Client: The target is non-specific lipid-transfer protein 5 from Arabidopsis thaliana: AISCGAVTGSLGQCYNYLTRGGFIPRGCCSGVQRLNSLARTTRDRQQACRCIQGAARALGSRLNAGRAARLPGACRVRISYPISARTNCNTVR

The starting antibody Fv is: VH: QVQLVQSGAEVKKPGASVKVSCKAFGYTFIDYAMHWVRQAPGQGLEWVGWINPDSGGTNYAQKFQGRVTMTRDTSISTAYMELSRLRSDDTAVYYCARESLTSGALDIWGQGTMVTVSS VL: DIQMTQSPSSVSASVGDRVTIACRASESVFFFLNWYQQRPGKAPQLLIYAASKLESGVPSRFSGSGSGTDFTLTINSLQPEDFATYYCQQYIRDAFTFGGGTKLEIK

The predicted pose of the binder on its target:
């Protein structure tokens, strides 16, 4: 499976937006776009989902779930797996 | 029991190539990313790159781009790292390490393979 | 590449002492930081992940703290087996960068 470090590290520049709001840095949206290239199989997308959930749990209440859910749309990126702490990653296709 | 077992020590001349193997036991090989990390004598740890054993996709540290190739054979649960155009400063212990499913941390390490490059 | 600077490069301490090891990143790595222990002649072992989370089986005398650019590893009440080299490691920007290490020696 793919590296969790690669997945969550790609979203690292999204941290301030996801926790505090405001403008989305260009590096954040570039990272969201990179997620598509990292996870090309169902197995890799399920792993990416699990990596994101681990990061979301580590952030705890600092994470704004609404901003996380809207992030792909705000970056104009379609990804096939959610940026969410609540998804059953086994259902990701 | 979960473990990574690496191939034995190598002595090479400058300009040659070396290929180190890392066989996985006790877990599903393709489910975990595999990293390579080296350590020159008396020095710190240096990340070389990682491979996705399922897809074969790789990511290398910029310092090693063009000289390193990471591959795997899923039928024998084995990862490989090949380093070409060896120099004396490539002398190091080379480790393979498995990345945890729940974090970006390297939770299982091989025993290391000493590669010595001398004229 | 993000530079990871550890300080001190070495420290001498006695069994029972409390030791703090620092790790500084050249730009924010948020909480994407791990700590490893390497005993002489052995492969590294994971101690701390996500800046502060203890790996299973790691004694509670180890703790990690920090976020952003400044991180610490603290060992309370040193034991003989804790004399080793400690490395921090970041994983933002699709690369894993280690600090230079801190050697903890017996006084």
């Amino acid at each position: 499976a793919i590296s969790c470090g690669a997945v969550t590290g790609s979203l690292g520049q999204c941290y301030n937006y996801l926790t505090r709001g405001g403008f989305i840095p260009r590096g954040c949206c570039s990272g969201v776009q990179r997620l598509n290239s990292l996870a090309r199989t169902t197995r890799d997308r399920q792993q990416a989902c699990r990596c994101i959930q681990g990061a979301a749990r580590a952030l705890g209440s600092r994470l704004n779930a609404g901003r996380a859910a809207r992030l792909p749309g705000a970056c104009r990126v379609r990804i096939s797996y959610p940026i969410s702490a609540r998804t059953n990653c086994n259902t990701v296709r | 029991q979960v473990q990574l077992v690496q191939s034995g020590a190598e002595v090479k001349k400058p300009g040659a190539s070396v290929k180190v193997s890392c066989k996985a036991f006790g877990y599903t090989f393709i489910d975990y990313a595999m990293h390579w990390v080296r350590q020159a004598p008396g020095q710190g740890l240096e990340w070389v790159g990682w491979i996705n054993p399922d897809s074969g996709g790789t990511n290398y540290a910029q310092k090693f781009q063009g000289r390193v190739t990471m591959t795997r054979d899923t039928s024998i649960s084995t990862a490989y790292m090949e380093l070409s155009r060896l120099r004396s400063d490539d002398t190091a212990v080379y480790y393979c390490a498995r990345e945890s499913l729940t974090s970006g941390a390297l939770d299982i390490w091989g025993q290391g393979t000493m590669v010595t490059v001398s004229s | 590449d993000i530079q990871m600077t550890q300080s001190p490069s070495s420290v001498s301490a006695s069994v029972g002492d409390r030791v703090t090891i620092a790790c500084r990143a050249s730009e924010s790595v948020f909480f994407f930081l791990n700590w490893y222990q390497q005993r002489p002649g052995k492969a590294p072992q994971l101690l701390i992940y996500a800046a502060s989370k203890l790996e299973s089986g790691v004694p509670s005398r180890f703790s990690g703290s920090g976020s952003g650019t400044d991180f610490t590893l603290t060992i309370n009440s040193l034991q003989p087996e804790d004399f080793a080299t400690y490395y921090c490691q970041q994983y933002i920007r699709d690369a894993f960068t280690f600090g230079g290490g801190t050697k903890l020696e017996i006084k």

Where do they meet?

Consultant: The heavy chain (HC) covers the target's N-terminus, from Ala1, and the helix bearing Arg43, Asp44 and Gln47. The light chain (LC) lies along target Gly5 to Tyr15 and reaches Ala58 and Leu59. Binder residues carry HC or LC, and numbering is sequential along each chain. All structures and binding effects here are predicted rather than measured.

Client: Does changing HC isoleucine 30 to aspartate sacrifice binding strength?

Consultant: No, predicted strength is preserved. This CDR-H1 residue keeps its backbone hydrogen bond to target Ala1 and adds a salt bridge to target Arg43. Losses elsewhere, including LC Asp94's bridge to target Arg34, may offset that. The starting design remains the current lead.

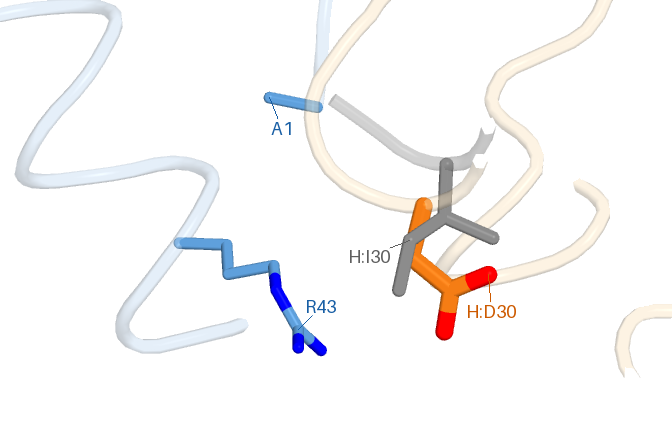
HC isoleucine 30 to aspartate beside target Ala1 and Arg43, with the old side chain gray, the new orange and the target blue. Only one of the repeated predictions is pictured each time, with dashes for its possible hydrogen bonds; the text goes by what most predictions agree on, which may be fewer bonds.

Client: Is binding lower or higher after LC isoleucine 92 to asparagine and LC aspartate 94 to proline?

Consultant: Higher, by prediction, making this the current lead. In CDR-L3, LC Asn92 trades packing against target Gly9 and Gly12 for a backbone hydrogen bond with Gly9. LC Pro94 gives up target Ser10 and Arg34, while the LC Tyr91 backbone gains a bond to target Thr8. Glycines leave a helix's backbone accessible, which may suit such bonding, but neither change can be credited alone.

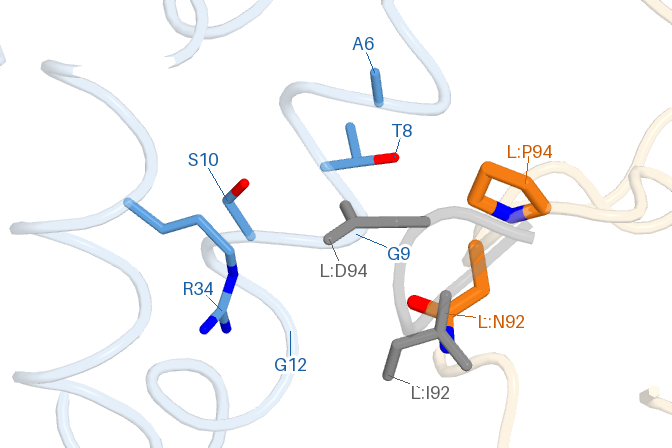
LC isoleucine 92 to asparagine and aspartate 94 to proline, near target Gly9, Ser10, Gly12 and Arg34.

Client: What should I expect from HC tryptophan 50 to asparagine?

Consultant: Binding is likely comparable to the current lead, which stays. The CDR-H2 ring rests against target Ile2 and Ser3, whereas asparagine only grazes Ser3. That packing seems dispensable, or new LC contacts with target Thr8 and Ala55 compensate.

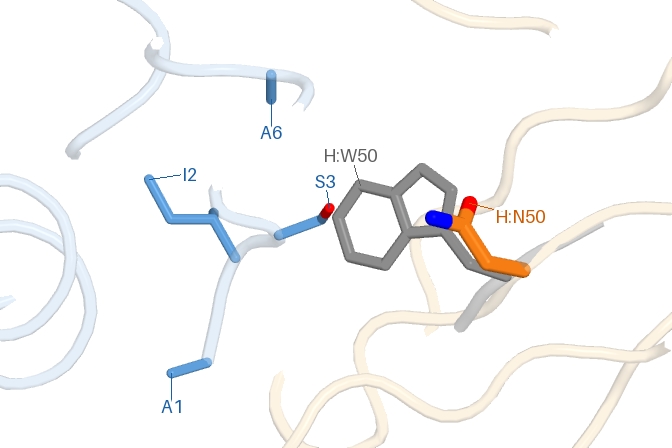
HC tryptophan 50 to asparagine, near target Ile2 and Ser3.

Client: Does LC phenylalanine 32 to threonine sacrifice strength?

Consultant: No, predicted strength improves, and this becomes the current lead. Either CDR-L1 side chain touches target Thr8, and neighboring LC Phe31 loses contact with target Tyr15. The contacts don't explain the gain.

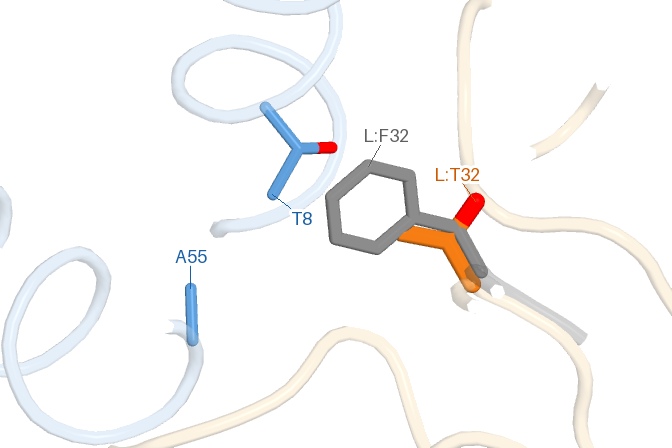
LC phenylalanine 32 to threonine, with target Thr8 and Ala55.

Client: Is binding lower or higher after HC leucine 101 to glutamine?

Consultant: Higher in the model, so the change carries forward. Both CDR-H3 residues bond through their backbone to target Gln47 and lie against target Arg50. A polar amide may suit those polar neighbors better than leucine does.

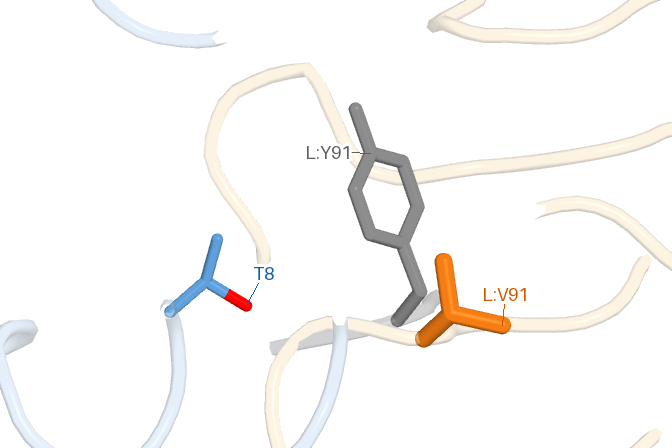
LC tyrosine 91 to valine, beside target Thr8.

Client: Before that HC change, while the current lead still has HC Leu101, what is expected of LC tyrosine 91 to valine?

Consultant: Likely comparable binding, so LC Tyr91 stays. Valine loses the backbone bond to target Thr8 and only brushes Thr8 and Gly5. Meanwhile HC Asp54 exchanges its salt bridge with target Arg43 for a hydrogen bond to target Thr41. The ring appears inessential.

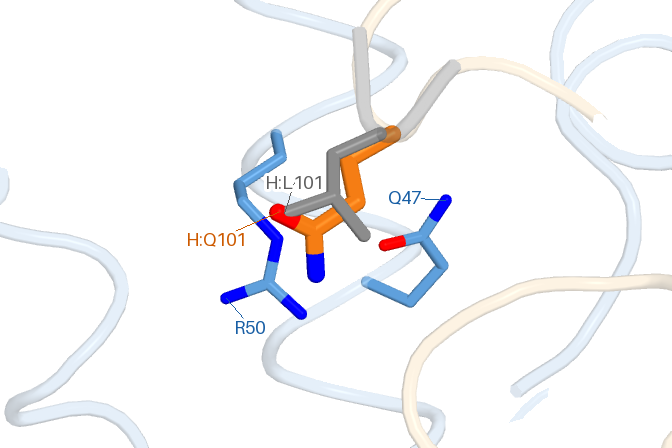
HC leucine 101 to glutamine, with target Gln47 and Arg50.

Client: Does changing HC aspartate 31 to methionine and HC aspartate 54 to tyrosine sacrifice strength?

Consultant: Yes, predicted strength falls sharply, and both are dropped. The aspartates, in CDR-H1 and CDR-H2, each form a salt bridge with target Arg43. The variant has no reliable placement, plausibly because bulky neutral residues leave that positive charge unpaired, though the two effects can't be separated.

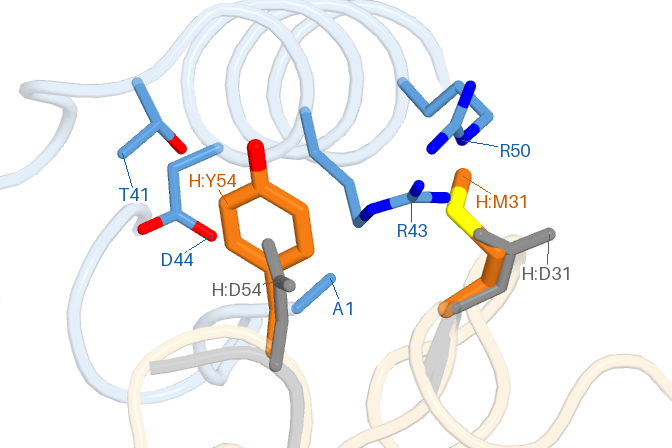
HC aspartate 31 to methionine and aspartate 54 to tyrosine, overlaid on the earlier pose near target Arg43 and Asp44.

Client: Is binding lower or higher after HC glutamate 99 to phenylalanine?

Consultant: Much lower, by prediction, so glutamate stays. From CDR-H3 it hydrogen-bonds to target Ser3 and the Cys4 backbone. Phenylalanine cannot make those bonds, which may be why the model finds no convincing complex.

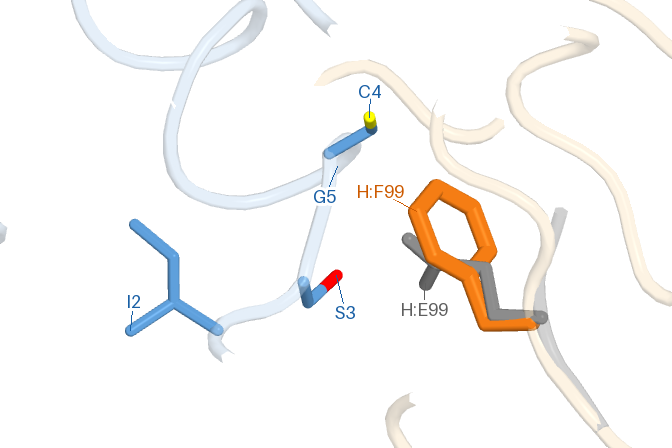
HC glutamate 99 to phenylalanine, overlaid on the earlier pose near target Ser3 and Cys4.

Client: What is expected of LC phenylalanine 31 to lysine with LC threonine 32 to phenylalanine?

Consultant: Likely improved binding, and this becomes the current lead. LC Lys31 keeps only target Ala58, while the restored LC Phe32 takes over target Tyr15, Ala55 and Leu59 and also meets Thr8. The LC Tyr91 and Asn92 backbones gain bonds to target Thr8. Given the earlier gain with threonine, this hydrophobic patch may prefer one ring across the two positions to a pair.

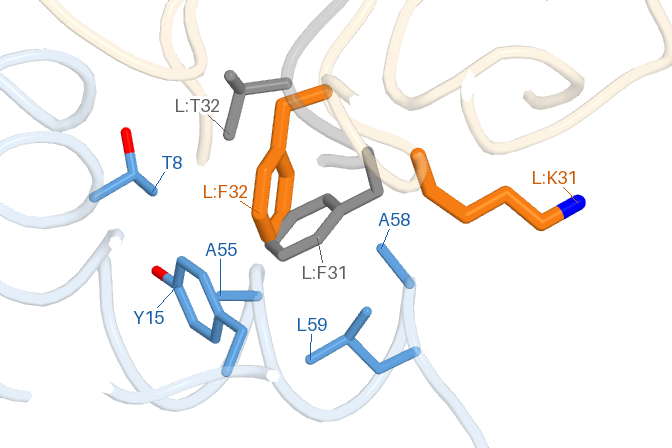
LC phenylalanine 31 to lysine and threonine 32 to phenylalanine, with target Tyr15, Ala55, Ala58 and Leu59.

Client: Does HC glutamate 99 to tyrosine with LC phenylalanine 96 to leucine cost strength?

Consultant: Yes, the predicted loss is large, and neither is kept. The changes remove the carboxylate holding target Ser3 and Cys4 and the ring covering target Gly5. No dependable arrangement emerges. The HC change may suffice, as phenylalanine there does, but it isn't isolated here.

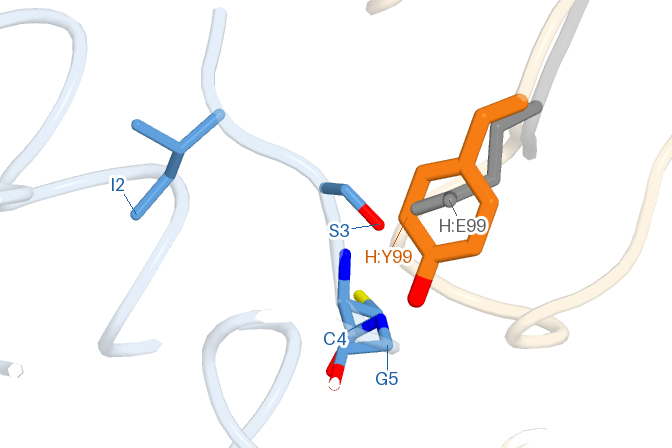
HC glutamate 99 to tyrosine, overlaid on the earlier pose near target Ser3, Cys4 and Gly5.

Client: Is binding lower or higher after HC threonine 102 to phenylalanine?

Consultant: Far lower in the model, so the current lead stands. Threonine lightly touches target Cys4, Arg50, Cys51 and Gly54. The variant can't be placed confidently, suggesting too little room for a ring between those helices.

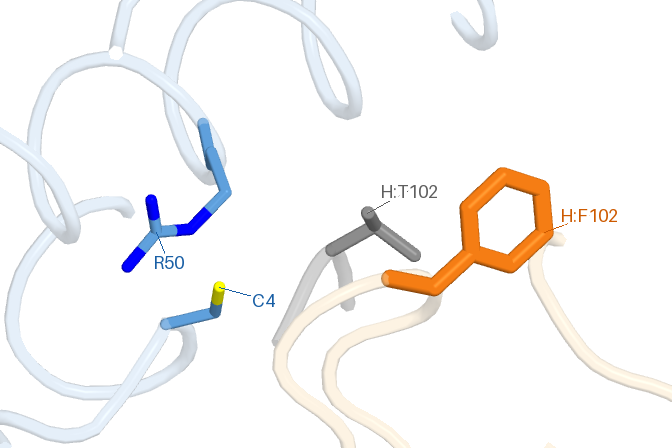
HC threonine 102 to phenylalanine, overlaid on the earlier pose near target Cys4 and Arg50.

Client: How should LC phenylalanine 96 to arginine compare?

Consultant: Binding is predicted to be severely impaired, so phenylalanine stays. Its packing against target Gly5 disappears, and arginine ends up near target Arg20. Lost cover and repulsion between positive charges probably both contribute.

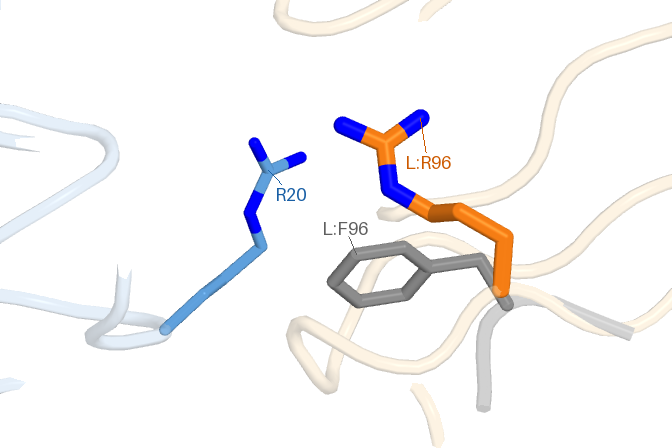
LC phenylalanine 96 to arginine near target Arg20, with the old binder overlaid on the new pose.

Client: Does LC lysine 31 to methionine with LC phenylalanine 32 to tryptophan sacrifice strength?

Consultant: Yes, predicted strength drops, and the pair is set aside. LC Met31 touches target Arg62 instead of Ala58, while LC Trp32 gains target Ala58 but loses Tyr15. The larger ring may fit less well, although either change could be responsible.

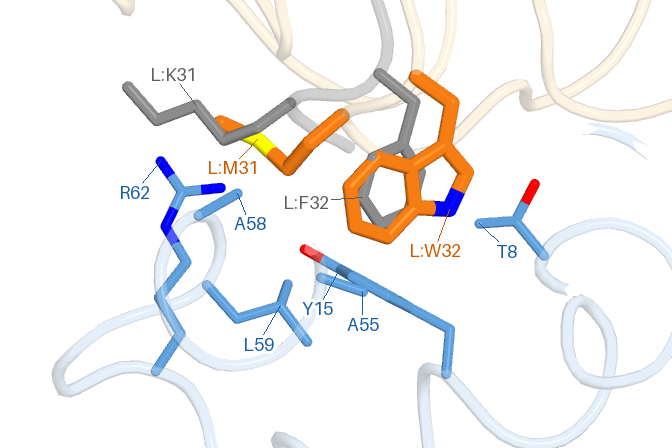
LC lysine 31 to methionine and phenylalanine 32 to tryptophan, with target Tyr15, Ala58 and Arg62.

Client: Is binding lower or higher after HC glutamate 99 to methionine?

Consultant: Much lower, by prediction, and glutamate again stays. Methionine is flexible and similar in length, yet gives no trustworthy complex. That points to lost hydrogen bonds with target Ser3 and Cys4, beyond any crowding by rings.

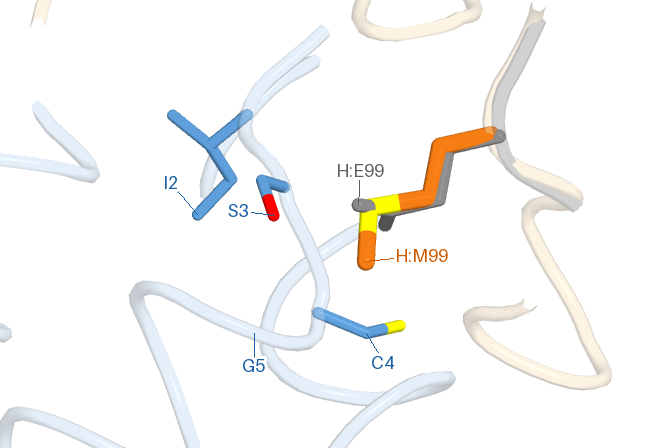
HC glutamate 99 to methionine, overlaid on the earlier pose near target Ser3 and Cys4.

Client: What is expected of LC phenylalanine 32 to tryptophan with LC asparagine 92 to leucine?

Consultant: Much weaker predicted binding, so neither carries forward. LC Trp32 loses target Tyr15 and Leu59 and takes Ala58 from LC Lys31. LC Leu92 retains the backbone bonds to target Thr8 and Gly9. Both tryptophan variants lose target Tyr15, making the ring a suspect, but neither isolates it.

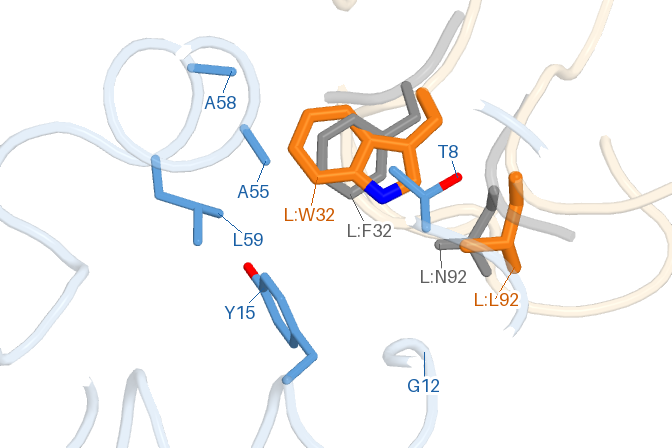
LC phenylalanine 32 to tryptophan and asparagine 92 to leucine, with target Thr8, Tyr15 and Leu59.

Client: Does HC proline 53 to phenylalanine sacrifice strength?

Consultant: Yes, a great deal in the model, so proline stays. It only skims target Ala1, yet the variant's placement is uncertain. Proline may shape CDR-H2 for its bonding neighbors, or the ring may crowd the target's N-terminus.

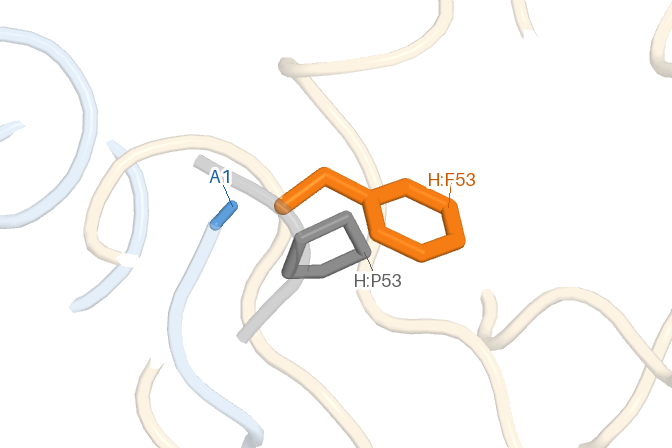
HC proline 53 to phenylalanine, beside target Ala1.

Client: Is binding lower or higher after HC asparagine 52 to isoleucine?

Consultant: Far lower, by prediction, and the current lead holds. Asparagine hydrogen-bonds to target Asp44 and the Ala1 backbone while nestling against Ala1 and Ile2. Isoleucine's branched, nonpolar side chain cannot form that link, which may explain why no reliable complex appears.

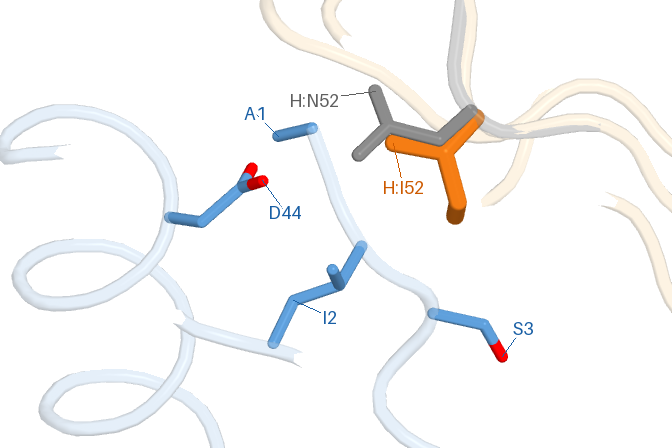
HC asparagine 52 to isoleucine, overlaid on the earlier pose near target Ala1, Ile2 and Asp44.

Client: Which design is best overall?

Consultant: The one carrying HC Gln101 with LC Lys31, Asn92 and Pro94, predicted to bind far better than the start: VH: QVQLVQSGAEVKKPGASVKVSCKAFGYTFIDYAMHWVRQAPGQGLEWVGWINPDSGGTNYAQKFQGRVTMTRDTSISTAYMELSRLRSDDTAVYYCARESQTSGALDIWGQGTMVTVSS VL: DIQMTQSPSSVSASVGDRVTIACRASESVFKFLNWYQQRPGKAPQLLIYAASKLESGVPSRFSGSGSGTDFTLTINSLQPEDFATYYCQQYNRPAFTFGGGTKLEIK

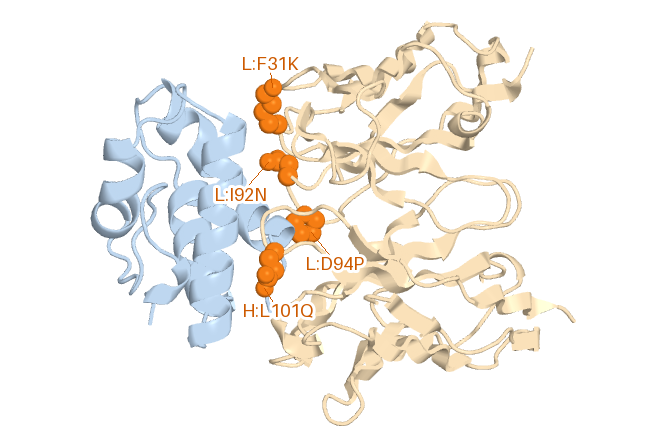
The final complex, target pale blue and binder pale orange, with side chains that differ from the start as orange spheres.

Client: What does this target want from a binder?

Consultant: The predictions favor precise polar partners at its N-terminus, HC Asn52 and Glu99, and negative charge from HC Asp31 and Asp54 facing target Arg43. They favor compact HC Pro53 and Thr102, and polar HC Gln101 beside target Arg50.

Along the helices, they favor LC Phe96 over target Gly5, LC Asn92 paired with Pro94, and LC Phe32, alongside Lys31, covering target Tyr15, Ala55 and Leu59. They argue against stripping those polar anchors, adding large rings at HC 53 or 102, placing positive charge at LC 96 and, less certainly, using tryptophan at LC 32.